Minibinder mutations against a DinB-like protein

Target, a DinB-like domain-containing protein from Mucilaginibacter: MQLYNSLSAQLLSQHETIAFLISGVDEERLLKSPAPAKWNVHDNIAHLALYQPVFIKRINEILSADSPSFGRYNSDNDPEFETWRKLSIDILLAQIATGRQEIIKLMTSLSEAELSRVGIHPKYGNLTVLKWAEFFVLHEAHHLFTIFQLVNNVEA

Starting minibinder, 85 residues: MSPLFLSRLRPFGPALYDYAFNLLAFLADAKDKDGNGPAFRKDPRYLRVTREAPRFLEALDDGGSLERIREFFRAIEELERDFFD

A model of the two together, with the target as the first chain:
């Protein structure tokens, strides 16, 4: 199996860190922006929720086409982001959990050949499906770090 | 930073260390914007994270130098700049 244990473990549980990071944090602080035009904690969580369908769509395109090329994804340019950022935290966390189960089902269904298929990242070039999954987990962890800093008012 | 900050950091710190490690692993073979690679193994920002990560772990264990914690946060922030946008 090409999906190694640490990556599998991160896919299974890393998103659960969100609830831990915001535990005991009132809604006013979740909605407080650190600066004009900067995402607050709630925006970051909504972005993570919205990013999961984007990831799934990209993987399916890689599986169905020969080395497709992708543009840069930015939630600020995605009309769905305005819908998702209006959802309550509880709904967003439920959506993340549901989408994660779909991601796990998809990734664990892939053969070695499928995991080796390539999609072209706009910055990092040719990435195998396995590398796209590694990038997905890194992208999530980056936002977990951002959420921690926002909740704890780090580096004002 | 308060003692409350340290109490909140301690449970999250291992996950943050893992993030730094995995970011270094992804970047170890990554190419730069011009297609040259491996581009990051000698990058000062990459090297700074390799140095600061063990110091961060020590700071978590012994109730920590806030300066070591700040250095690690800055090192990660500098390395990840423009990585995700």
């Amino acid at each position: 199996m090409q999906l190694y244990n640490s990556l599998s473990a991160q896919l299974l549980s890393q998103h659960e860190t969100i609830a831990f990071l915001i535990s005991g944090v009132d809604e006013e602080r979740l909605l407080k922006s650190p600066a004009p035009a900067k995402w607050n904690v709630h925006d970051n969580i909504a972005h993570l929720a919205l990013y999961q369908p984007v990831f799934i769509k990209r993987i399916n395109e890689i599986l169905s086409a020969d080395s497709p090329s992708f543009g840069r994804y930015n939630s600020d340019n995605d009309p769905e982001f305005e819908t998702w950022r209006k959802l309550s935290i509880d709904i967003l966390l439920a959506q993340i959990a549901t989408g994660r189960q779909e991601i796990i089902k998809l990734m664990t269904s892939l053969s070695e050949a499928e995991l080796s298929r390539v999609g072209i990242h706009p910055k990092y070039g040719n990435l195998t499906v396995l590398k796209w999954a590694e990038f997905f987990v890194l992208h999530e962890a980056h936002h977990l770090f951002t959420i921690f800093q926002l909740v704890n008012n780090v580096e004002a | 930073m308060s003692p409350l900050f340290l109490s909140r950091l301690r449970p999250f710190g291992p996950a943050l260390y893992d993030y730094a490690f995995n970011l270094l692993a992804f970047l170890a073979d990554a190419k730069d914007k011009d297609g040259n690679g491996p581009a990051f193994r000698k990058d000062p920002r990459y090297l700074r994270v390799t140095r600061e990560a063990p110091r961060f772990l020590e700071a978590l264990d012994d109730g920590g130098s806030l300066e070591r914690i700040r250095e690690f946060f800055r090192a990660i922030e500098e390395l990840e700049r423009d990585f995700f946008d």

The site is mostly helical. Target F135, L138, H142, F145 and F148 run along one helix, with T17, F20 and L21 on a neighbouring helix and a loop carrying K123 and Y124 at one end. The binder faces it with helix 1, helix 4 and its tail.

All structures and binding outcomes here are computational estimates, not measurements. Each mutant is built on and compared with the template, the best design so far. Mutated residues belong to the binder, and the residues they touch belong to the target.

Mutant 1, L16K/F73L. L16 rests on target F145, and F73 on F145, F148, Q149 and V154. Predicted outcome: binder likely looser than the template. K16 still reaches F145, but L73 has no stable partner. Removing a ring and placing a charge beside this aromatic patch could both contribute.

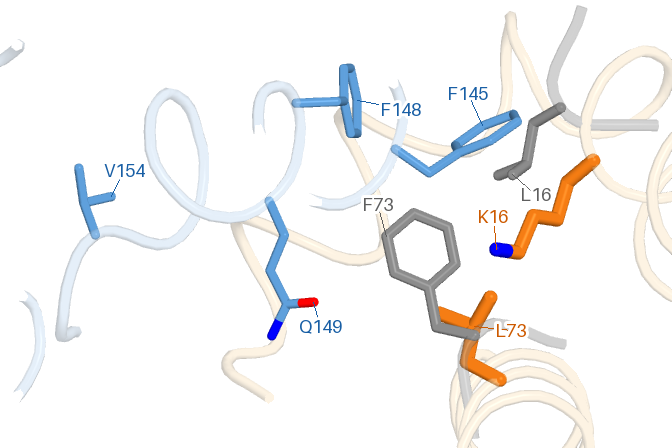
F73L and L16K near target F145, F148, Q149 and V154, with old side chains gray, new ones orange and target residues blue. Each close-up shows one of several predicted models, with close polar atoms joined by dashes; the description keeps to bonds found in a majority of the models.

Mutant 2, L23E/F84K. L23 grazes target L138, while F84 lies against F135, L138, H139 and H142. The modelled interaction is greatly weakened. No reliable bound arrangement emerges, plausibly because two charges now face a largely nonpolar surface.

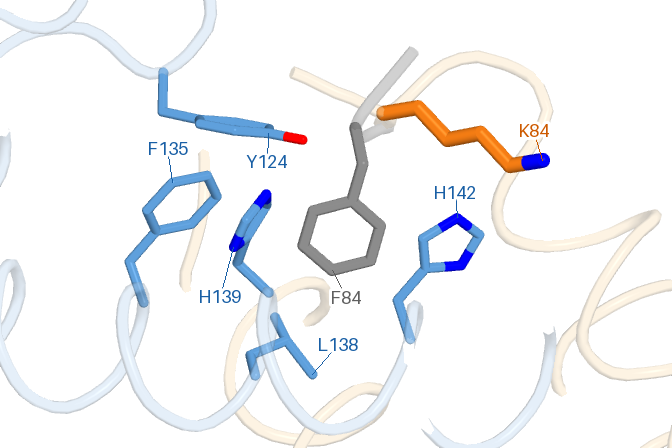
F84K with target F135, L138, H139 and H142.

Mutant 3, Y19E/F26V/I76R/E80K. Y19 touches target L138, A141 and H142, and F26 touches Y124, L127, F135 and L138. I76 and E80 meet F145, with E80 also hydrogen-bonding to H142. With these mutations in place, predicted binding is far weaker. The binder again cannot be placed with confidence. Lost rings and changed charges are both suspects.

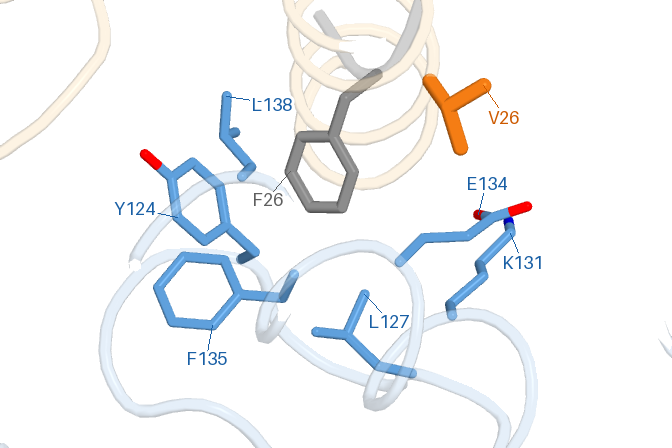
F26V with target Y124, L127, F135 and L138.

Mutant 4, R8W/E77L. R8 touches target N152 and sits near the like charge of target R29, while E77 lies on F145. Predicted outcome: binder likely much looser. W8 only brushes N152, and L77 moves to A156. Binder I76 loses F145 and binder F83 loses F135, suggesting a disturbance well beyond position 8.

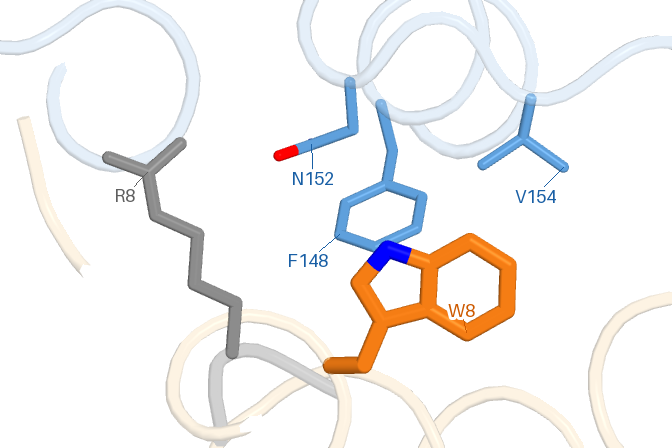
R8W near target F148, N152 and V154, with the old binder laid onto the new pose.

Mutant 5, F5Y/P11L. F5 contacts target F148, N152 and V154, and P11 contacts F20. The computed interaction is preserved, and the template stays. Y5 keeps F148 and N152, and L11 keeps F20. Both positions seem to accept alternatives that cover the same surface.

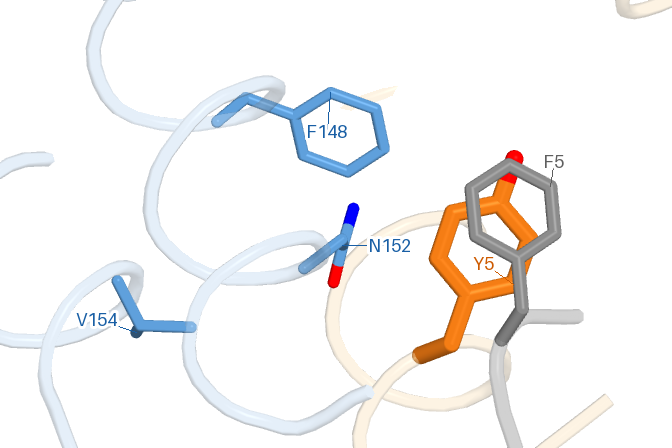
F5Y with target F148, N152 and V154.

Mutant 6, R70K/E80D. R70 has no lasting contact, while E80 hydrogen-bonds to target H142 and lies against H142 and F145. With this pair in place, predicted binding is weaker. K70 is also unengaged. D80 retains the hydrogen bond but loses the packing, so side-chain length at 80 probably matters.

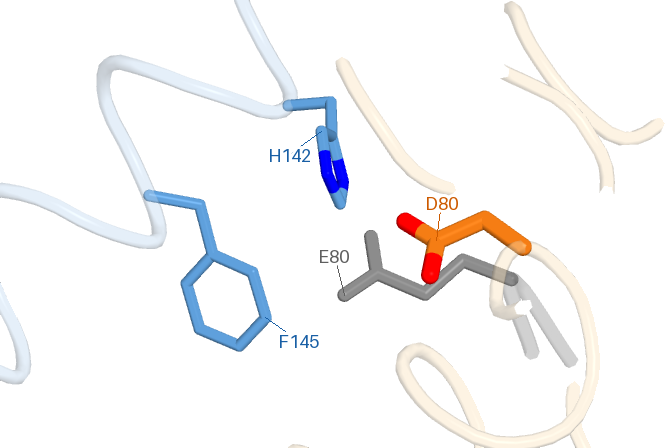
E80D with target H142 and F145.

Mutant 7, R70N/E77R/E80M/D82F. R70 is free, E77 touches target F145, E80 engages H142 and F145, and the D82 backbone bonds to K123. Predicted outcome: binder likely on par with the template, which is retained. R77 adds hydrogen bonds to T146 and Q149. M80 keeps the packing without the hydrogen bond, and F82 keeps the backbone bond while leaning on K123. Gains and losses may cancel.

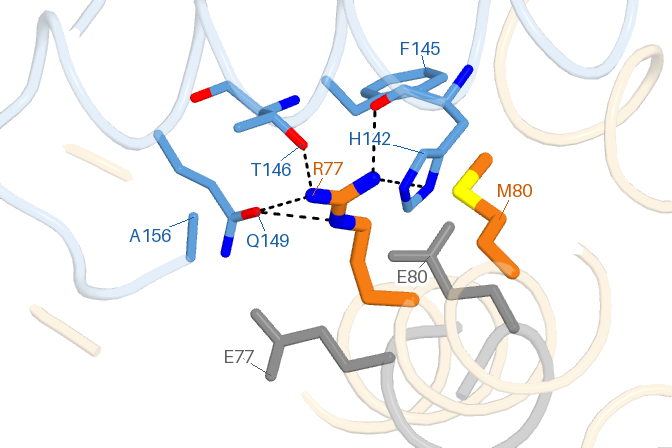
E77R and E80M with target H142, F145, T146 and Q149.

Mutant 8, R8W/E77Q. R8 starts against target N152, and E77 against F145. The modelled interaction is greatly weakened. W8 settles on F20, L21 and F148, and Q77 hydrogen-bonds to Q149, but binder P11 loses F20, F12 loses L144 and I76 loses F145. The bulky indole may displace its neighbours. R8W is shared with mutant 4, although both also change 77.

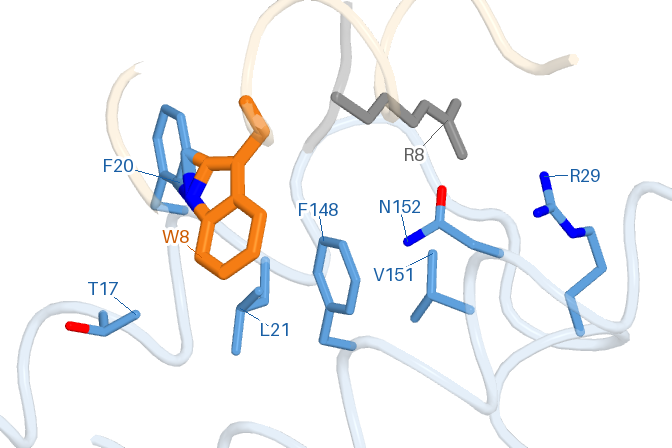
R8W with target F20, L21, F148 and N152.

Mutant 9, P11V/F12Y. P11 touches target F20, and F12 sits among T17, L21, L144, F145 and F148. With this pair in place, predicted binding is stronger, and the mutant becomes the template. V11 stays on F20. Y12 keeps most of the ring's contacts and hydrogen-bonds to the F145 backbone, which plausibly adds a polar anchor within a nonpolar pocket.

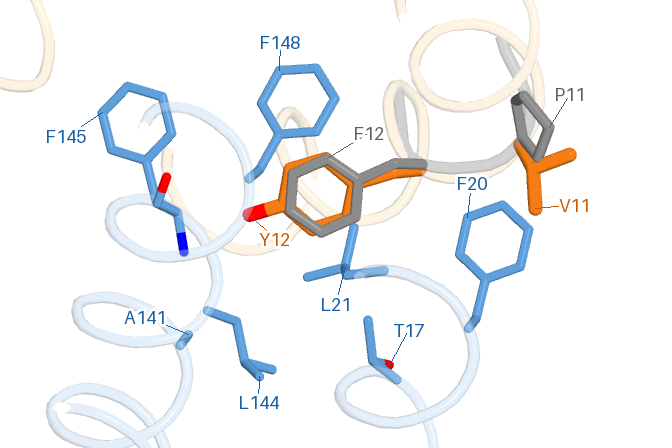
F12Y and P11V with target T17, F20, L21, L144, F145 and F148.

Mutant 10, L4A/F5M/D29E/A30M. In the new template, L4 touches target E155 and F5 touches F148 and N152, while D29 and A30 scarcely reach K131 and Y124, respectively. Predicted outcome: binder likely tighter, so all four mutations carry forward. A4 lets go, and M5 keeps its partners. E29 forms a salt bridge with K131, M30 covers Y124 and L127, and binder K33 now bonds to the backbone of Y124 and N126. Longer side chains appear to close a gap at this end.

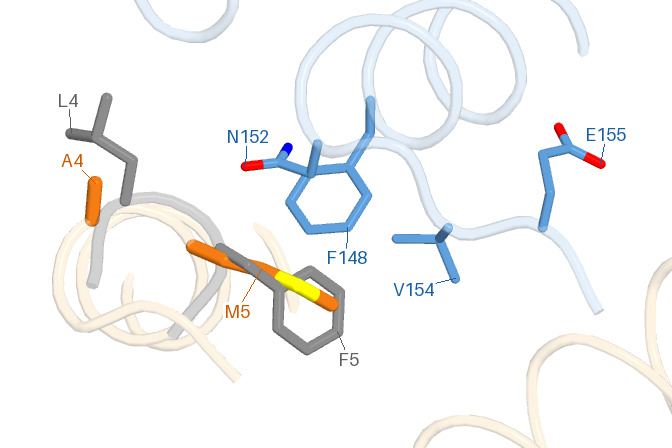
F5M and L4A near target F148, N152 and E155.

Mutant 11, Y12V/F73L. Y12 fills the pocket by target T17, L21, L144 and F148 and bonds to the F145 backbone, while F73 covers F145 and F148. The computed interaction is weakened. V12 reaches only F20 and F148, and L73 only V154. Smaller side chains probably leave the aromatic patch underfilled, echoing mutant 1.

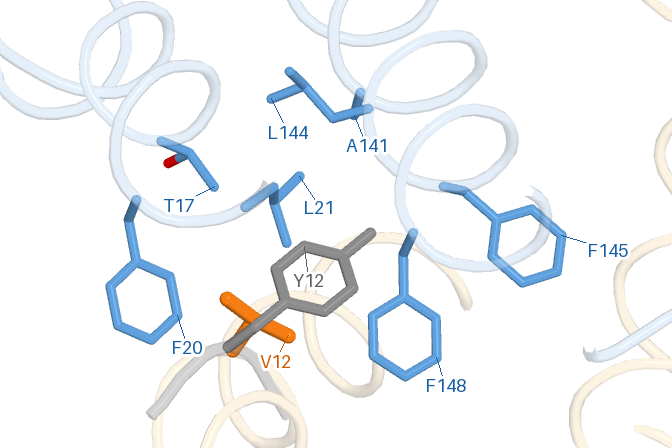
Y12V with target T17, F20, L21, L144, F145 and F148.

Mutant 12, M5F/V11P. M5 touches target F148 and N152, and V11 touches F20. With both starting residues restored, predicted binding is about the same, and the template stands. F5 and P11 take the same partners. This suggests that F12Y drives the gain in mutant 9, and that F5M adds little to mutant 10.

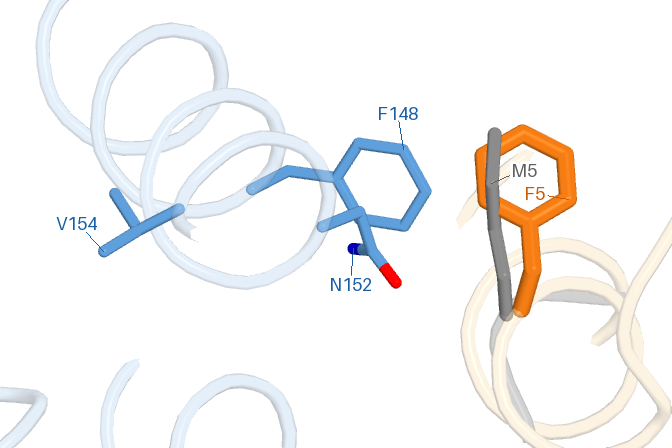
M5F with target F148 and N152.

Mutant 13, M30D/E80I. M30 covers target Y124 and L127, and E80 touches and hydrogen-bonds to H142. Predicted outcome: binder likely looser. D30 makes no lasting contact, binder K33 loses its bond to Y124, and I80 touches H142 without bonding. Since a nonpolar residue at 80 is tolerated in mutant 7, M30D is the likelier cause, though branching at 80 could also cost.

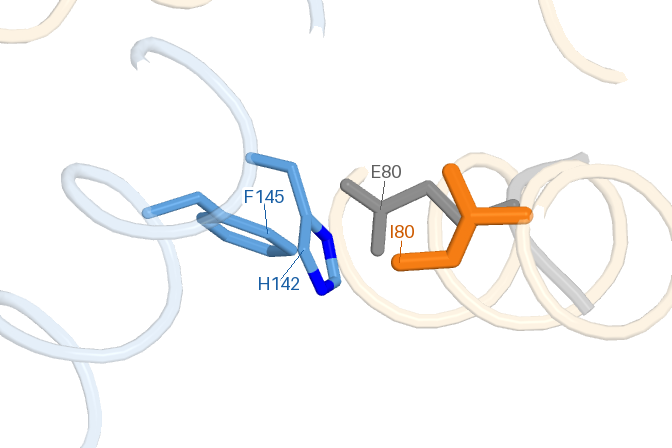
E80I with target H142 and F145.

Mutant 14, L9I/I76L. L9 lies on target F148, and I76 on F145. The modelled interaction is preserved, and the template is unchanged. Each isomer keeps its partner, so nonpolar bulk seems to count more here than exact shape.

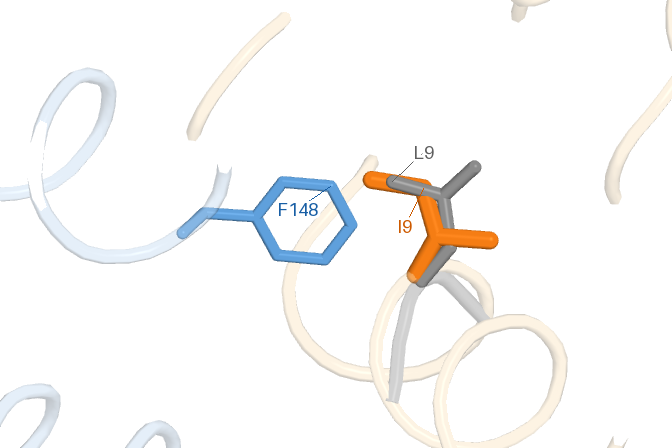
L9I with target F148.

Mutant 15, R8L/Y19V. In this template, R8 lies on target F20 and hydrogen-bonds to N152 and the backbone of L21 and S23. Y19 spans L138, A141 and H142. With this pair in place, predicted binding is far weaker. L8 touches only F148, V19 only A141, and binder E29 loses its salt bridge. Losing the arginine's bonds or the tyrosine's coverage could explain the drop.

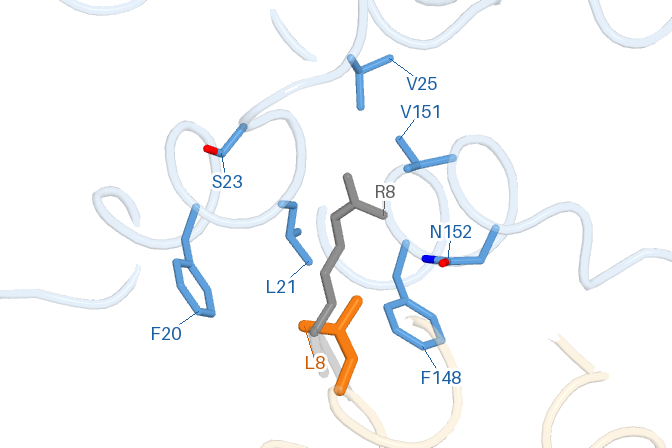
R8L with target F20, L21, S23, F148 and N152.

The best design is mutant 10, carrying L4A/F5M/P11V/F12Y/D29E/A30M. It has a confidently modelled interface and is predicted to bind far better than the start.

Final sequence: MSPAMLSRLRVYGPALYDYAFNLLAFLAEMKDKDGNGPAFRKDPRYLRVTREAPRFLEALDDGGSLERIREFFRAIEELERDFFD

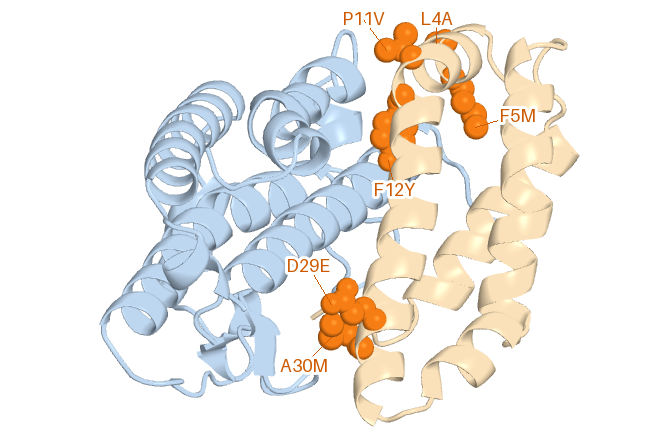
The final complex, with the target pale blue, the binder pale orange and side chains that differ from the start as orange spheres.

The predictions favor aromatic cover along the target's F135 to F148 helix, supplied by binder Y12, Y19, F26, F73 and F84, with Y12 also bonding to the backbone. Nonpolar L16, L23 and I76 fill in between. At one end they favor R8 for its hydrogen bonds, and at the other, E29 reaching target K131 and M30 covering Y124 and L127. Position 80 seems to suit a long side chain, glutamate or methionine, against target H142. Binder positions 5, 9, 11 and 76 accept similar substitutes.

The predictions disfavor shrinking the rings, placing charges on the nonpolar face, tryptophan or leucine at 8, and aspartate at 30 or 80. Every mutant combines mutations, so these single-position preferences remain inferences.